Side-chain replacements in a minibinder for a flavin-dependent oxidoreductase

The target was an LLM class flavin-dependent oxidoreductase from Actinomycetes.

Target sequence: MSELKIGTGVPMTLDGADDPRRPAVTDAARAIEELGFESLWVSDLIIGDGTPTLEAALVLAAAAAATERIDLGFSVLTVPLRPAAWIATQIATLQALSGDRLLLGVGSGGFPDSPFWQALEVPSRERGPRTDATLRALPRLLAGEPTDLVPDAPPLTLGPSTPMPPVLVGGNSPVAMRRAVEFGGWFPSLISPDDLRPAVTRLRELADERGMPAPSVTVGGHLIVGADESARSARESFVRNLVEAHGMSPEVAANVPMTAASPAELADVFAAYEAAGADRIVTGPDNGDYRAGLQMMIEARTLLN

Starting binder sequence: GESLKLILLKQKYRILRGLLVWFLQFFDNDNPDPEDEADVKAQRKLDKYIEILEKLKKEIKENE

The two are predicted to dock like this:
Amino acid sequence: MSELKIGTGVPMTLDGADDPRRPAVTDAARAIEELGFESLWVSDLIIGDGTPTLEAALVLAAAAAATERIDLGFSVLTVPLRPAAWIATQIATLQALSGDRLLLGVGSGGFPDSPFWQALEVPSRERGPRTDATLRALPRLLAGEPTDLVPDAPPLTLGPSTPMPPVLVGGNSPVAMRRAVEFGGWFPSLISPDDLRPAVTRLRELADERGMPAPSVTVGGHLIVGADESARSARESFVRNLVEAHGMSPEVAANVPMTAASPAELADVFAAYEAAGADRIVTGPDNGDYRAGLQMMIEARTLLN
Amino acid sequence: GESLKLILLKQKYRILRGLLVWFLQFFDNDNPDPEDEADVKAQRKLDKYIEILEKLKKEIKENE
């Protein structure tokens, strides 16, 4: 029996008055839970270009209130954008409101030239150190233990006391892999099953060398559903952007999007990722009917039993 | 309903925005150096995404 976990994203962007997902957050969250997903996920990235993008922690709080059992994740929280004390209070609040259902996907972020990053005045060179410092301080802060965050300042003691959520570290660099080993979870993206397998081997070897448990593996992706013109156009656009903007070879880019025209085809995709070492897949339909795409994901997962 | 052109433009926008979000959230170069060739290539990727995104947003607005 497969133990693969399947999660999906909540829409984070308000794209006009005729968007059928308005007000989508709580309705989407309920639907995702009712369909039987293991987890739902929010993106934490406002770039300040005028795109109407919701704030991730607030959306996750609304999702927590609308659901009872499903796990609630950041895919991913951009840690350096907020002081450690503020992140700790947000996480403690989310754990209290949700009954300890938070999954903490984290990243150091990477758009220092965006208007939003500039308005926050977070120097790009401090991103790594701030991420490490925050993640290392979180267990004590969330436990309600006095914590020294600022030199020569009184220790900070927070409440409520809540469990540390599982941490999932994004990125493929040696720094990100060491961070994933330290904190127990890895959250790769834009990776095919064939490329995932050797990466998971490398991750497990690094954990062994450090005497650490093998980290969990959560793979993020984009799902293209169907075989009609919408699906062909979506796949062509996805692959073109990977080649032209990301600089991938056409051969690599062709294998990155998850594509399926049926639950059986999607189950094969899920099985390939599981065989490559994924414990969870976080994906969602980029085209077609939103709810029909989610239903296909659940049907595909059932076929793995 | 919406014209086919507008439907396809909105789909292209969602896909590009989704890829940009993934890139920005999972970008793991903690210490970019403007004189490092790899970091310059990463900035070029960001600039290309923004250029295409802005063009699509304008075209969508013009077709609404």
């Amino acid at each position: 029996m497969s133990e693969l976990k399947i999660g999906t994203g909540v829409p984070m962007t308000l794209d006009g008055a005729d968007d059928p997902r308005r007000p989508a957050v709580t309705d989407a969250a309920r639907a995702i839970e009712e369909l039987g997903f293991e987890s739902l996920w929010v993106s934490d990235l406002i770039i300040g270009d005028g795109t109407p993008t919701l704030e991730a922690a607030l959306v996750l709080a609304a999702a927590a209130a609308a659901t009872e059992r499903i796990d609630l994740g950041f895919s991913v929280l951009t840690v350096p954008l907020r002081p450690a004390a503020w992140i700790a209070t947000q996480i403690a609040t989310l754990q209290a409101l949700s009954g300890d259902r938070l999954l903490l996907g984290v990243g150091s972020g990477g758009f220092p030239d965006s208007p939003f990053w500039q308005a926050l005045e977070v120097p790009s060179r401090e991103r790594g150190p701030r991420t490490d410092a925050t993640l290392r301080a979180l267990p004590r802060l969330l436990a309600g233990e006095p914590t020294d965050l600022v030199p020569d300042a009184p220790p900070l003691t927070l409440g409520p006391s809540t469990p540390m959520p599982p941490v999932l570290v994004g990125g493929n660099s040696p720094v990100a892999m060491r961070r994933a080993v330290e904190f127990g979870g890895w959250f790769p993206s834009l990776i095919s099953p064939d490329d995932l397998r050797p990466a998971v081997t490398r991750l497990r070897e690094l954990a062994d060398e450090r005497g650490m448990p093998a980290p969990s593996v959560t793979v993020g992706g984009h799902l293209i559903v169907g075989a009609d013109e919408s699906a062909r156009s979506a796949r062509e656009s996805f692959v073109r952007n990977l080649v032209e903007a990301h600089g991938m070879s056409p051969e690599v880019a062709a294998n990155v999007p998850m594509t399926a025209a049926s639950p059986a085809e999607l189950a094969d995709v899920f099985a390939a990722y599981e065989a490559a070492g994924a414990d969870r897949i976080v994906t969602g339909p980029d085209n077609g009917d939103y709810r029909a795409g989610l239903q296909m994901m659940i049907e595909a997962r059932t076929l793995l039993n | 309903g919406e014209s086919l052109k507008l439907i396809l433009l909105k789909q292209k926008y969602r896909i590009l925005r989704g890829l940009l979000v993934w890139f920005l959230q999972f970008f793991d170069n903690d210490n970019p150096d403007p004189e490092d060739e790899a970091d310059v290539k990463a900035q070029r990727k960001l600039d290309k995404y923004i250029e295409i995104l802005e063009k699509l947003k304008k075209e969508i607005k013009e077709n609404e």

Every structure and binding outcome here was computed from a model rather than measured.

The first design changed the binder's leucine 8 to phenylalanine, arginine 14 to proline and aspartate 28 to serine. In the first helix, Leu8 had grazed target Ser233 and Arg14 had hydrogen-bonded to the Asp286 backbone; in the loop, Asp28 had bonded to target Asn172 and Ser173. The prediction was a large loss in affinity relative to the start, which remained the current lead. No reliable pose emerged. Proline probably disrupted the helix, though its effect was not isolated.

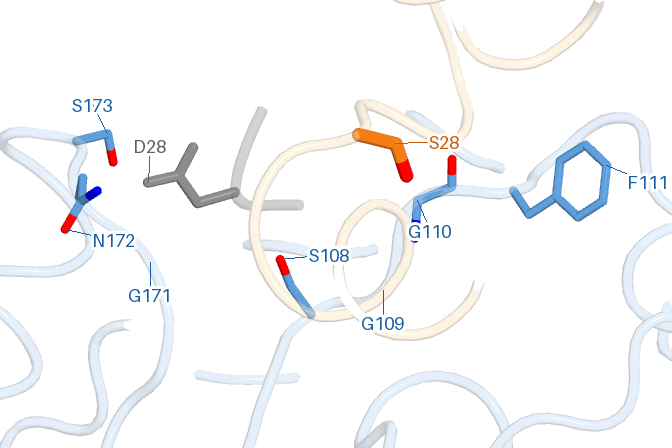
Aspartate 28 to serine, overlaid on the earlier pose near target Asn172 and Ser173, with the old side chain gray, the new one orange and target residues blue. These views use one predicted model apiece and draw its polar contacts as dashes; a bond that most other predictions lack is treated as absent in the text.

The next design changed arginine 17 to lysine, leucine 24 to phenylalanine and glutamine 25 to valine, all in the first helix. On the target, Arg17 had touched Thr51 and Thr53, Leu24 had lain against Leu45 and Phe111, and Gln25 had bonded to the Ser75 and Val76 backbones. Checked in silico, it looked like a wash and was set aside. Lys17 formed a salt bridge with target Asp15, Phe24 kept Phe111, and Val25 met Leu45 and Val76, perhaps offsetting the lost hydrogen bonds.

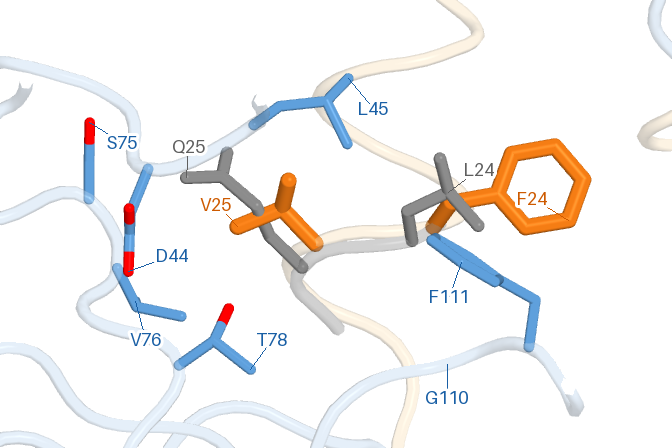
Glutamine 25 to valine and leucine 24 to phenylalanine, with target Leu45, Val76 and Phe111.

Another design combined isoleucine 15 to leucine, glutamine 25 to arginine and aspartate 28 to threonine. First-helix Ile15 had rested on target Ala234, Ser237, Phe238 and Asp286, while the other two made the hydrogen bonds described above. Next to the current lead, it was predicted to bind about equally well, and was not kept. Leu15 retained target Ala234 and Asp286, Arg25 bonded to Ser75, and Thr28 shifted to Val175. Asp28's bonds thus seemed dispensable, at least in this combination.

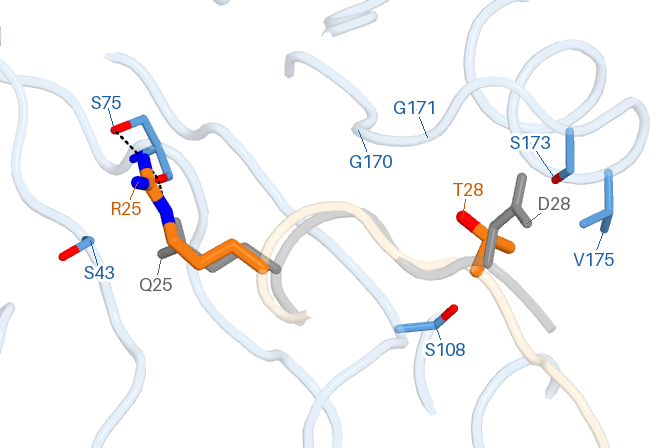
Glutamine 25 to arginine and aspartate 28 to threonine, with target Ser75, Ser173 and Val175.

In the second helix, lysine 45 was changed to isoleucine. Lys45 had leaned on target His246 and bonded to its backbone. Computationally, this binder compared favorably with the start and became the current lead. Ile45 covered target Ala245 as well as His246, and binder Tyr49 gained a hydrogen bond to Asn241. A compact nonpolar side chain probably suited the small alanine surface.

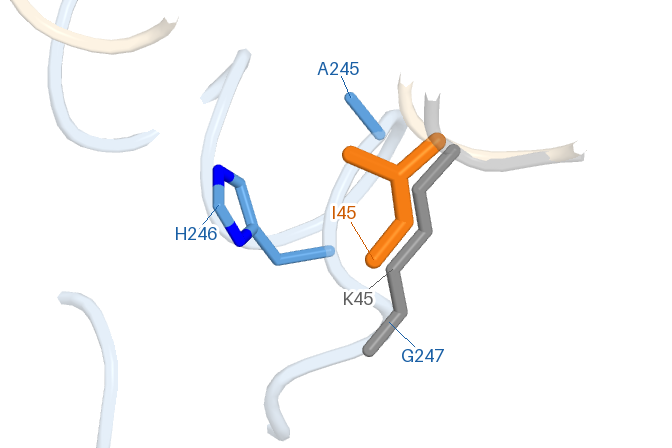
Lysine 45 to isoleucine, with target Ala245 and His246.

Next came glutamine 25 to tyrosine. Gln25 had sat against target Ser43 and Asp44 while bonding to the Ser75 and Val76 backbones. Modelled against the target, the variant lost affinity. Tyr25 made its own bonds to the target backbone at Asp44 and Ser75, but binder Phe26 lost contact with Val76. The rigid ring may have crowded its neighbor.

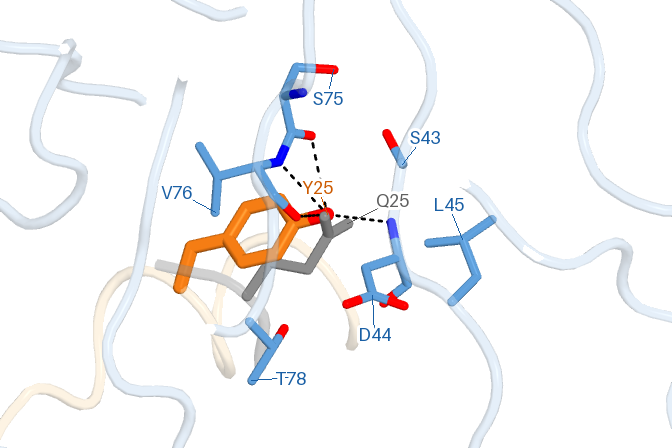
Glutamine 25 to tyrosine, with target Asp44, Ser75 and Val76.

The following design changed glutamine 11 to serine, leucine 16 to glutamine and aspartate 28 to leucine. In the first helix, Gln11 had bonded to target Ser230 and Leu16 had touched Asn241; Asp28 had bonded to target Ser173. After these replacements, predicted affinity fell below that of the current lead. Gln16 added a bond to target Asn241, but Ser11 had no lasting partner and Leu28 only brushed Gly110. Losing two polar anchors together plausibly outweighed the gain.

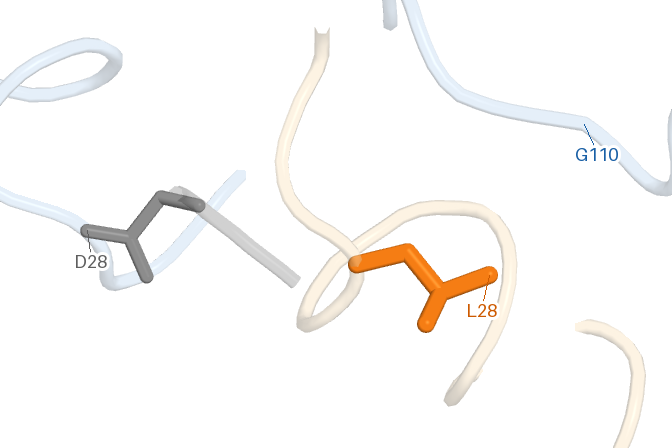
Aspartate 28 to leucine near target Gly110, with the old binder overlaid on the new pose.

Leucine 16, still resting on target Asn241, was then changed to proline. In silico, this looked like a severe downgrade. The binder could not be placed with confidence. Proline lacks the backbone hydrogen that a helix needs, so the likely cause was distortion of the first helix.

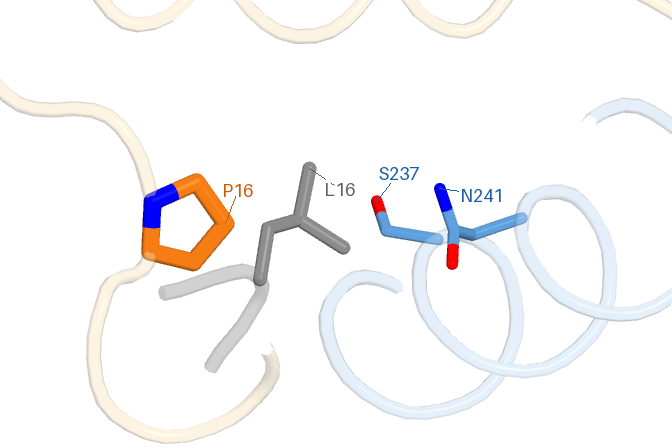
Leucine 16 to proline, with target Ser237 and Asn241.

Another design changed glutamine 25 to leucine, removing the amide that had bonded to target Ser75 and Val76. Next to the current lead, it was predicted to bind better, and Leu25 was carried forward with Ile45. Leu25 nestled against target Ser43, Asp44, Leu45 and Val76. Fitting this partly nonpolar pocket apparently mattered more than keeping glutamine's bonds.

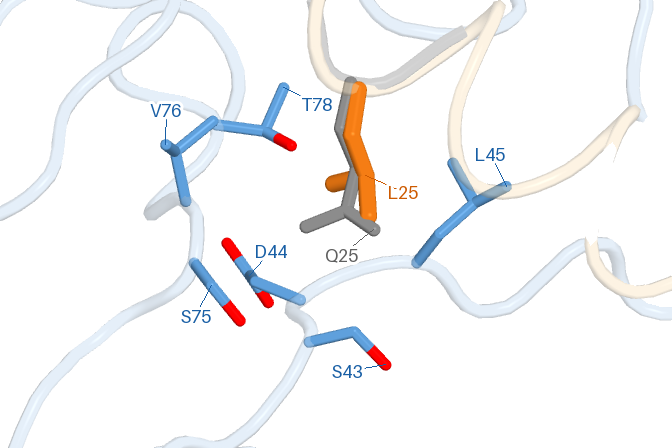
Glutamine 25 to leucine, with target Ser43, Asp44, Leu45 and Val76.

Leucine 8 to proline came next, early in the first helix, where Leu8 had touched target Glu229 and Ser233. Computationally, this binder compared unfavorably with the current lead. Pro8 made no stable contact, and binder Lys12 lost its hold on Ser237. Both lost packing and a disturbed helical turn could have contributed.

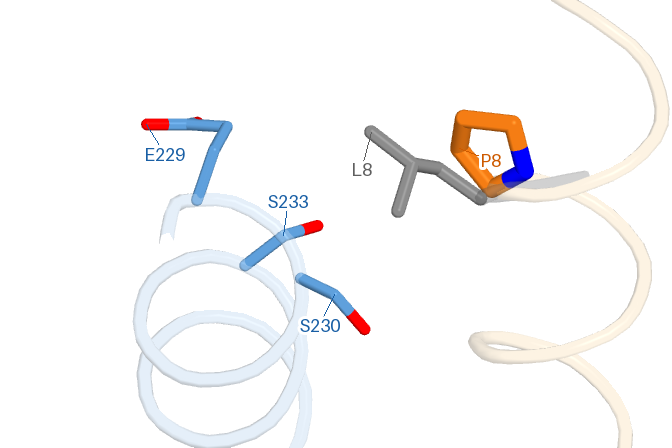
Leucine 8 to proline, with target Glu229, Ser230 and Ser233.

Two second-helix replacements followed, aspartate 39 to asparagine and leucine 46 to threonine. Asp39 had lacked a steady partner, and Leu46 had lain against target Phe111. The model returned a gain in affinity, and both joined the current lead. Thr46 stayed on Phe111, while Asn39 just reached target Arg127. Binder Arg17 also switched its salt bridge from target Asp49 to Asp15. These contacts did not clearly explain the gain.

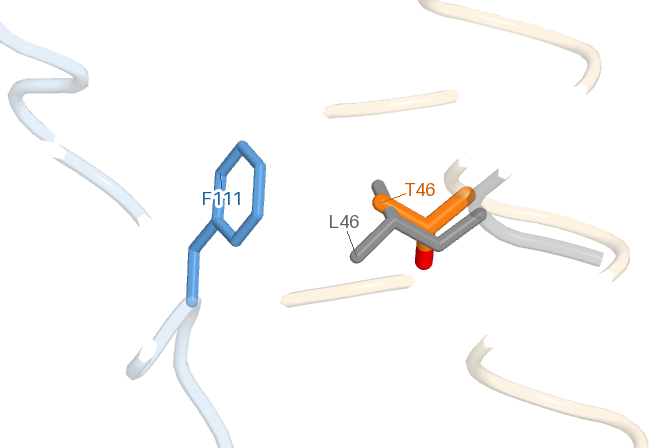
Leucine 46 to threonine, with target Phe111.

The next design changed leucine 8 to glutamine, phenylalanine 26 to isoleucine and aspartate 30 to threonine. Leu8 had touched target Ser233. Phe26, ending the first helix, had filled a target pocket including Val76, Phe187 and Ser189, and loop residue Asp30 had paired with target Arg179. A large loss in affinity was predicted. Gln8 found no steady partner, Ile26 only skimmed the pocket, and Thr30 kept target Gly128 without the salt bridge. The missing ring and charge were both plausible causes.

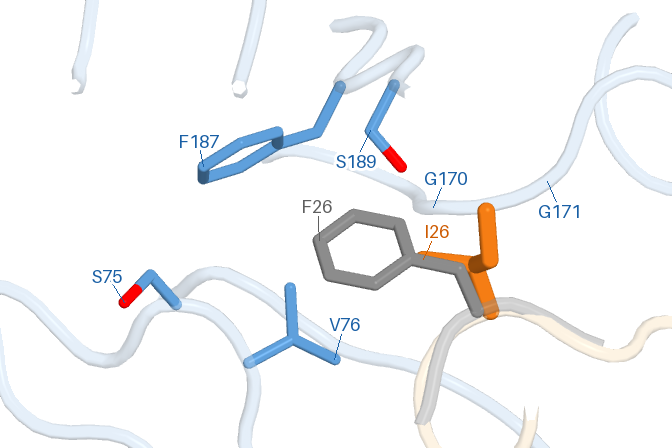
Phenylalanine 26 to isoleucine, with target Val76, Gly170, Phe187 and Ser189.

Arginine 14 to glutamine was then paired with isoleucine 52 to methionine. Arg14 by now had no stable contact, and second-helix Ile52 had grazed target Asn241. The computed result looked like a wash, so neither was kept. Gln14 brushed target Asp15, and Met52 lay across Asn241 and Glu244, polar partners that probably offered methionine little.

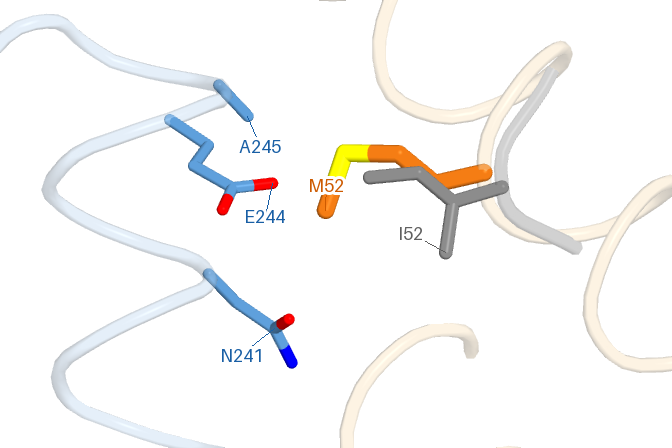
Isoleucine 52 to methionine, with target Asn241 and Glu244.

Another design changed leucine 16 to alanine, leucine 19 to glutamine and glutamine 43 to arginine. In the first helix, Leu16 had touched target Asn241, and Leu19 had met His222 and Phe238; second-helix Gln43 had just reached target Asp113. This variant was predicted to bind better than the current lead and took its place. Ala16 largely withdrew from target Asn241, while Gln19 bonded to that residue and the Phe238 backbone. Arg43 lay on target Phe111 and formed a salt bridge with Asp113. Better polar pairing was the likely benefit, though no single replacement could be credited.

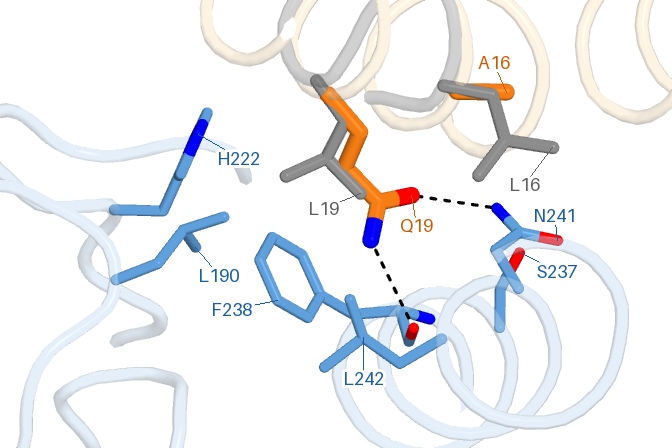
Leucine 19 to glutamine and leucine 16 to alanine, with target Phe238 and Asn241.

In the loop, asparagine 31 was changed to aspartate. Asn31 had lightly touched target Pro112 and Arg127. Computationally, the binder bound comparably to the current lead, which stayed in place. Asp31 bonded to Arg127 through its own backbone, so the added charge apparently contributed little.

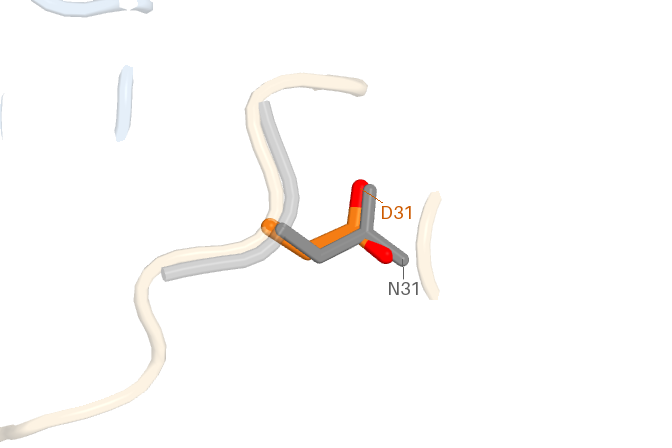
Asparagine 31 to aspartate, with no target residue near enough to be drawn.

A further design changed aspartate 30 to alanine, proline 34 to glutamate and isoleucine 45 to phenylalanine. In the loop, Asp30 had paired with target Arg179 and Pro34 had rested on Arg125; Ile45 had covered target Ala245 and His246. Modelled against the target, the variant lost affinity. Phe45 kept the same partners, but Ala30 traded the salt bridge for contact with target Val175, and Glu34 approached the negatively charged target Asp113. Poorer charge matching was a likely explanation.

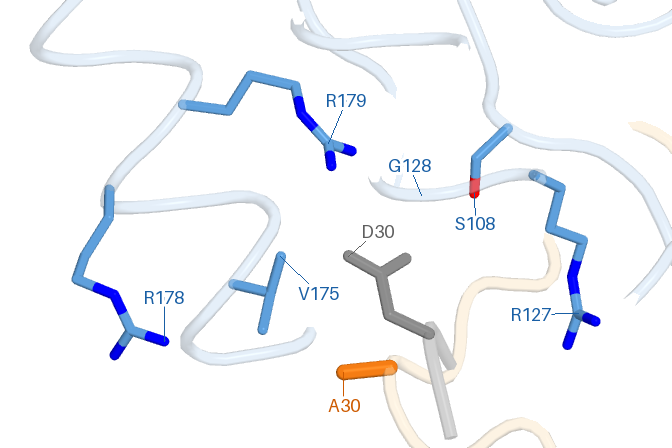
Aspartate 30 to alanine, with target Gly128, Val175 and Arg179.

Leucine 25, seated against target Ser43, Asp44, Leu45 and Val76, was changed to arginine. Predicted affinity was about level with the current lead, and leucine stayed. Arg25 kept target Ser43 and hydrogen-bonded to Ser75, suggesting that a flexible side chain could exchange some packing for polar contacts here.

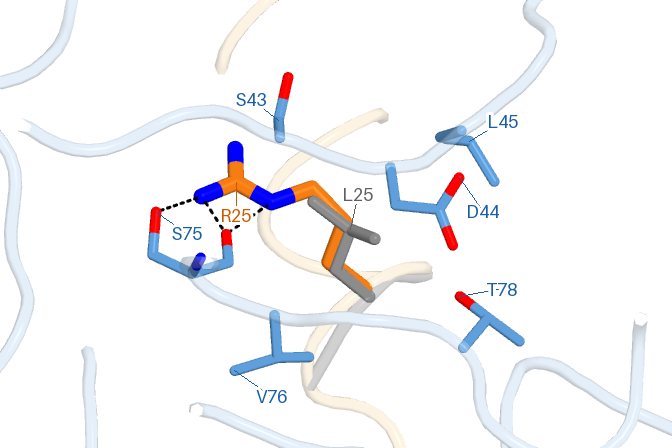
Leucine 25 to arginine, with target Ser43, Ser75 and Val76.

The best design overall carried Ala16, Gln19, Leu25, Asn39, Arg43, Ile45 and Thr46. It was predicted to bind far better than the start, with a confidently modelled interface.

Final binder sequence: GESLKLILLKQKYRIARGQLVWFLLFFDNDNPDPEDEANVKARRITDKYIEILEKLKKEIKENE

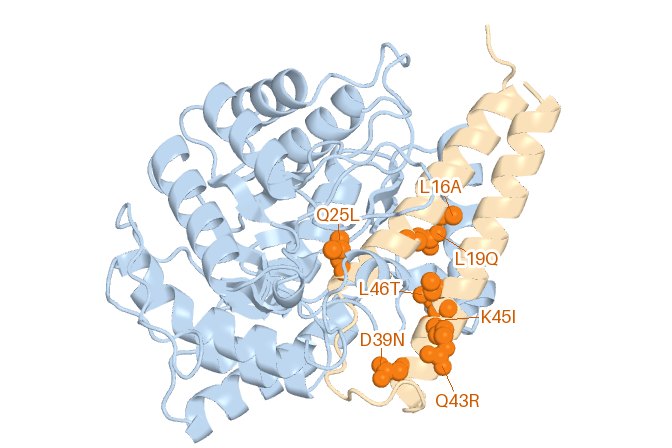
The whole final complex, with the target pale blue, the binder pale orange and side chains that differ from the start as orange spheres.

Against this target, the predictions favored a first helix ending in a nonpolar cluster: binder Trp22 against target His222, Leu24 against Leu45 and Phe111, and an aromatic Phe26 against Val76 and Phe187. Trp22 was never varied, and Phe26 changed only alongside other residues. At binder position 25, leucine was preferred to glutamine, with arginine about as good. Earlier in that helix, the favored design placed Ile15 on target Ala234 and Phe238, and used Gln11 and Gln19 for hydrogen bonds to target Ser230 and Asn241.

Beyond that helix, the predictions favored nonpolar Ile45 against target Ala245 and His246, and designs with complementary charges, binder Asp30 facing target Arg179 and Arg43 facing Asp113. Binder Asp28 bonded to target Ser173, although threonine was tolerated in one combination. The predictions argued against proline in the first helix and tyrosine at position 25 and, less certainly, against shrinking Phe26, removing the charge of Asp30 or placing an acidic side chain beside target Asp113.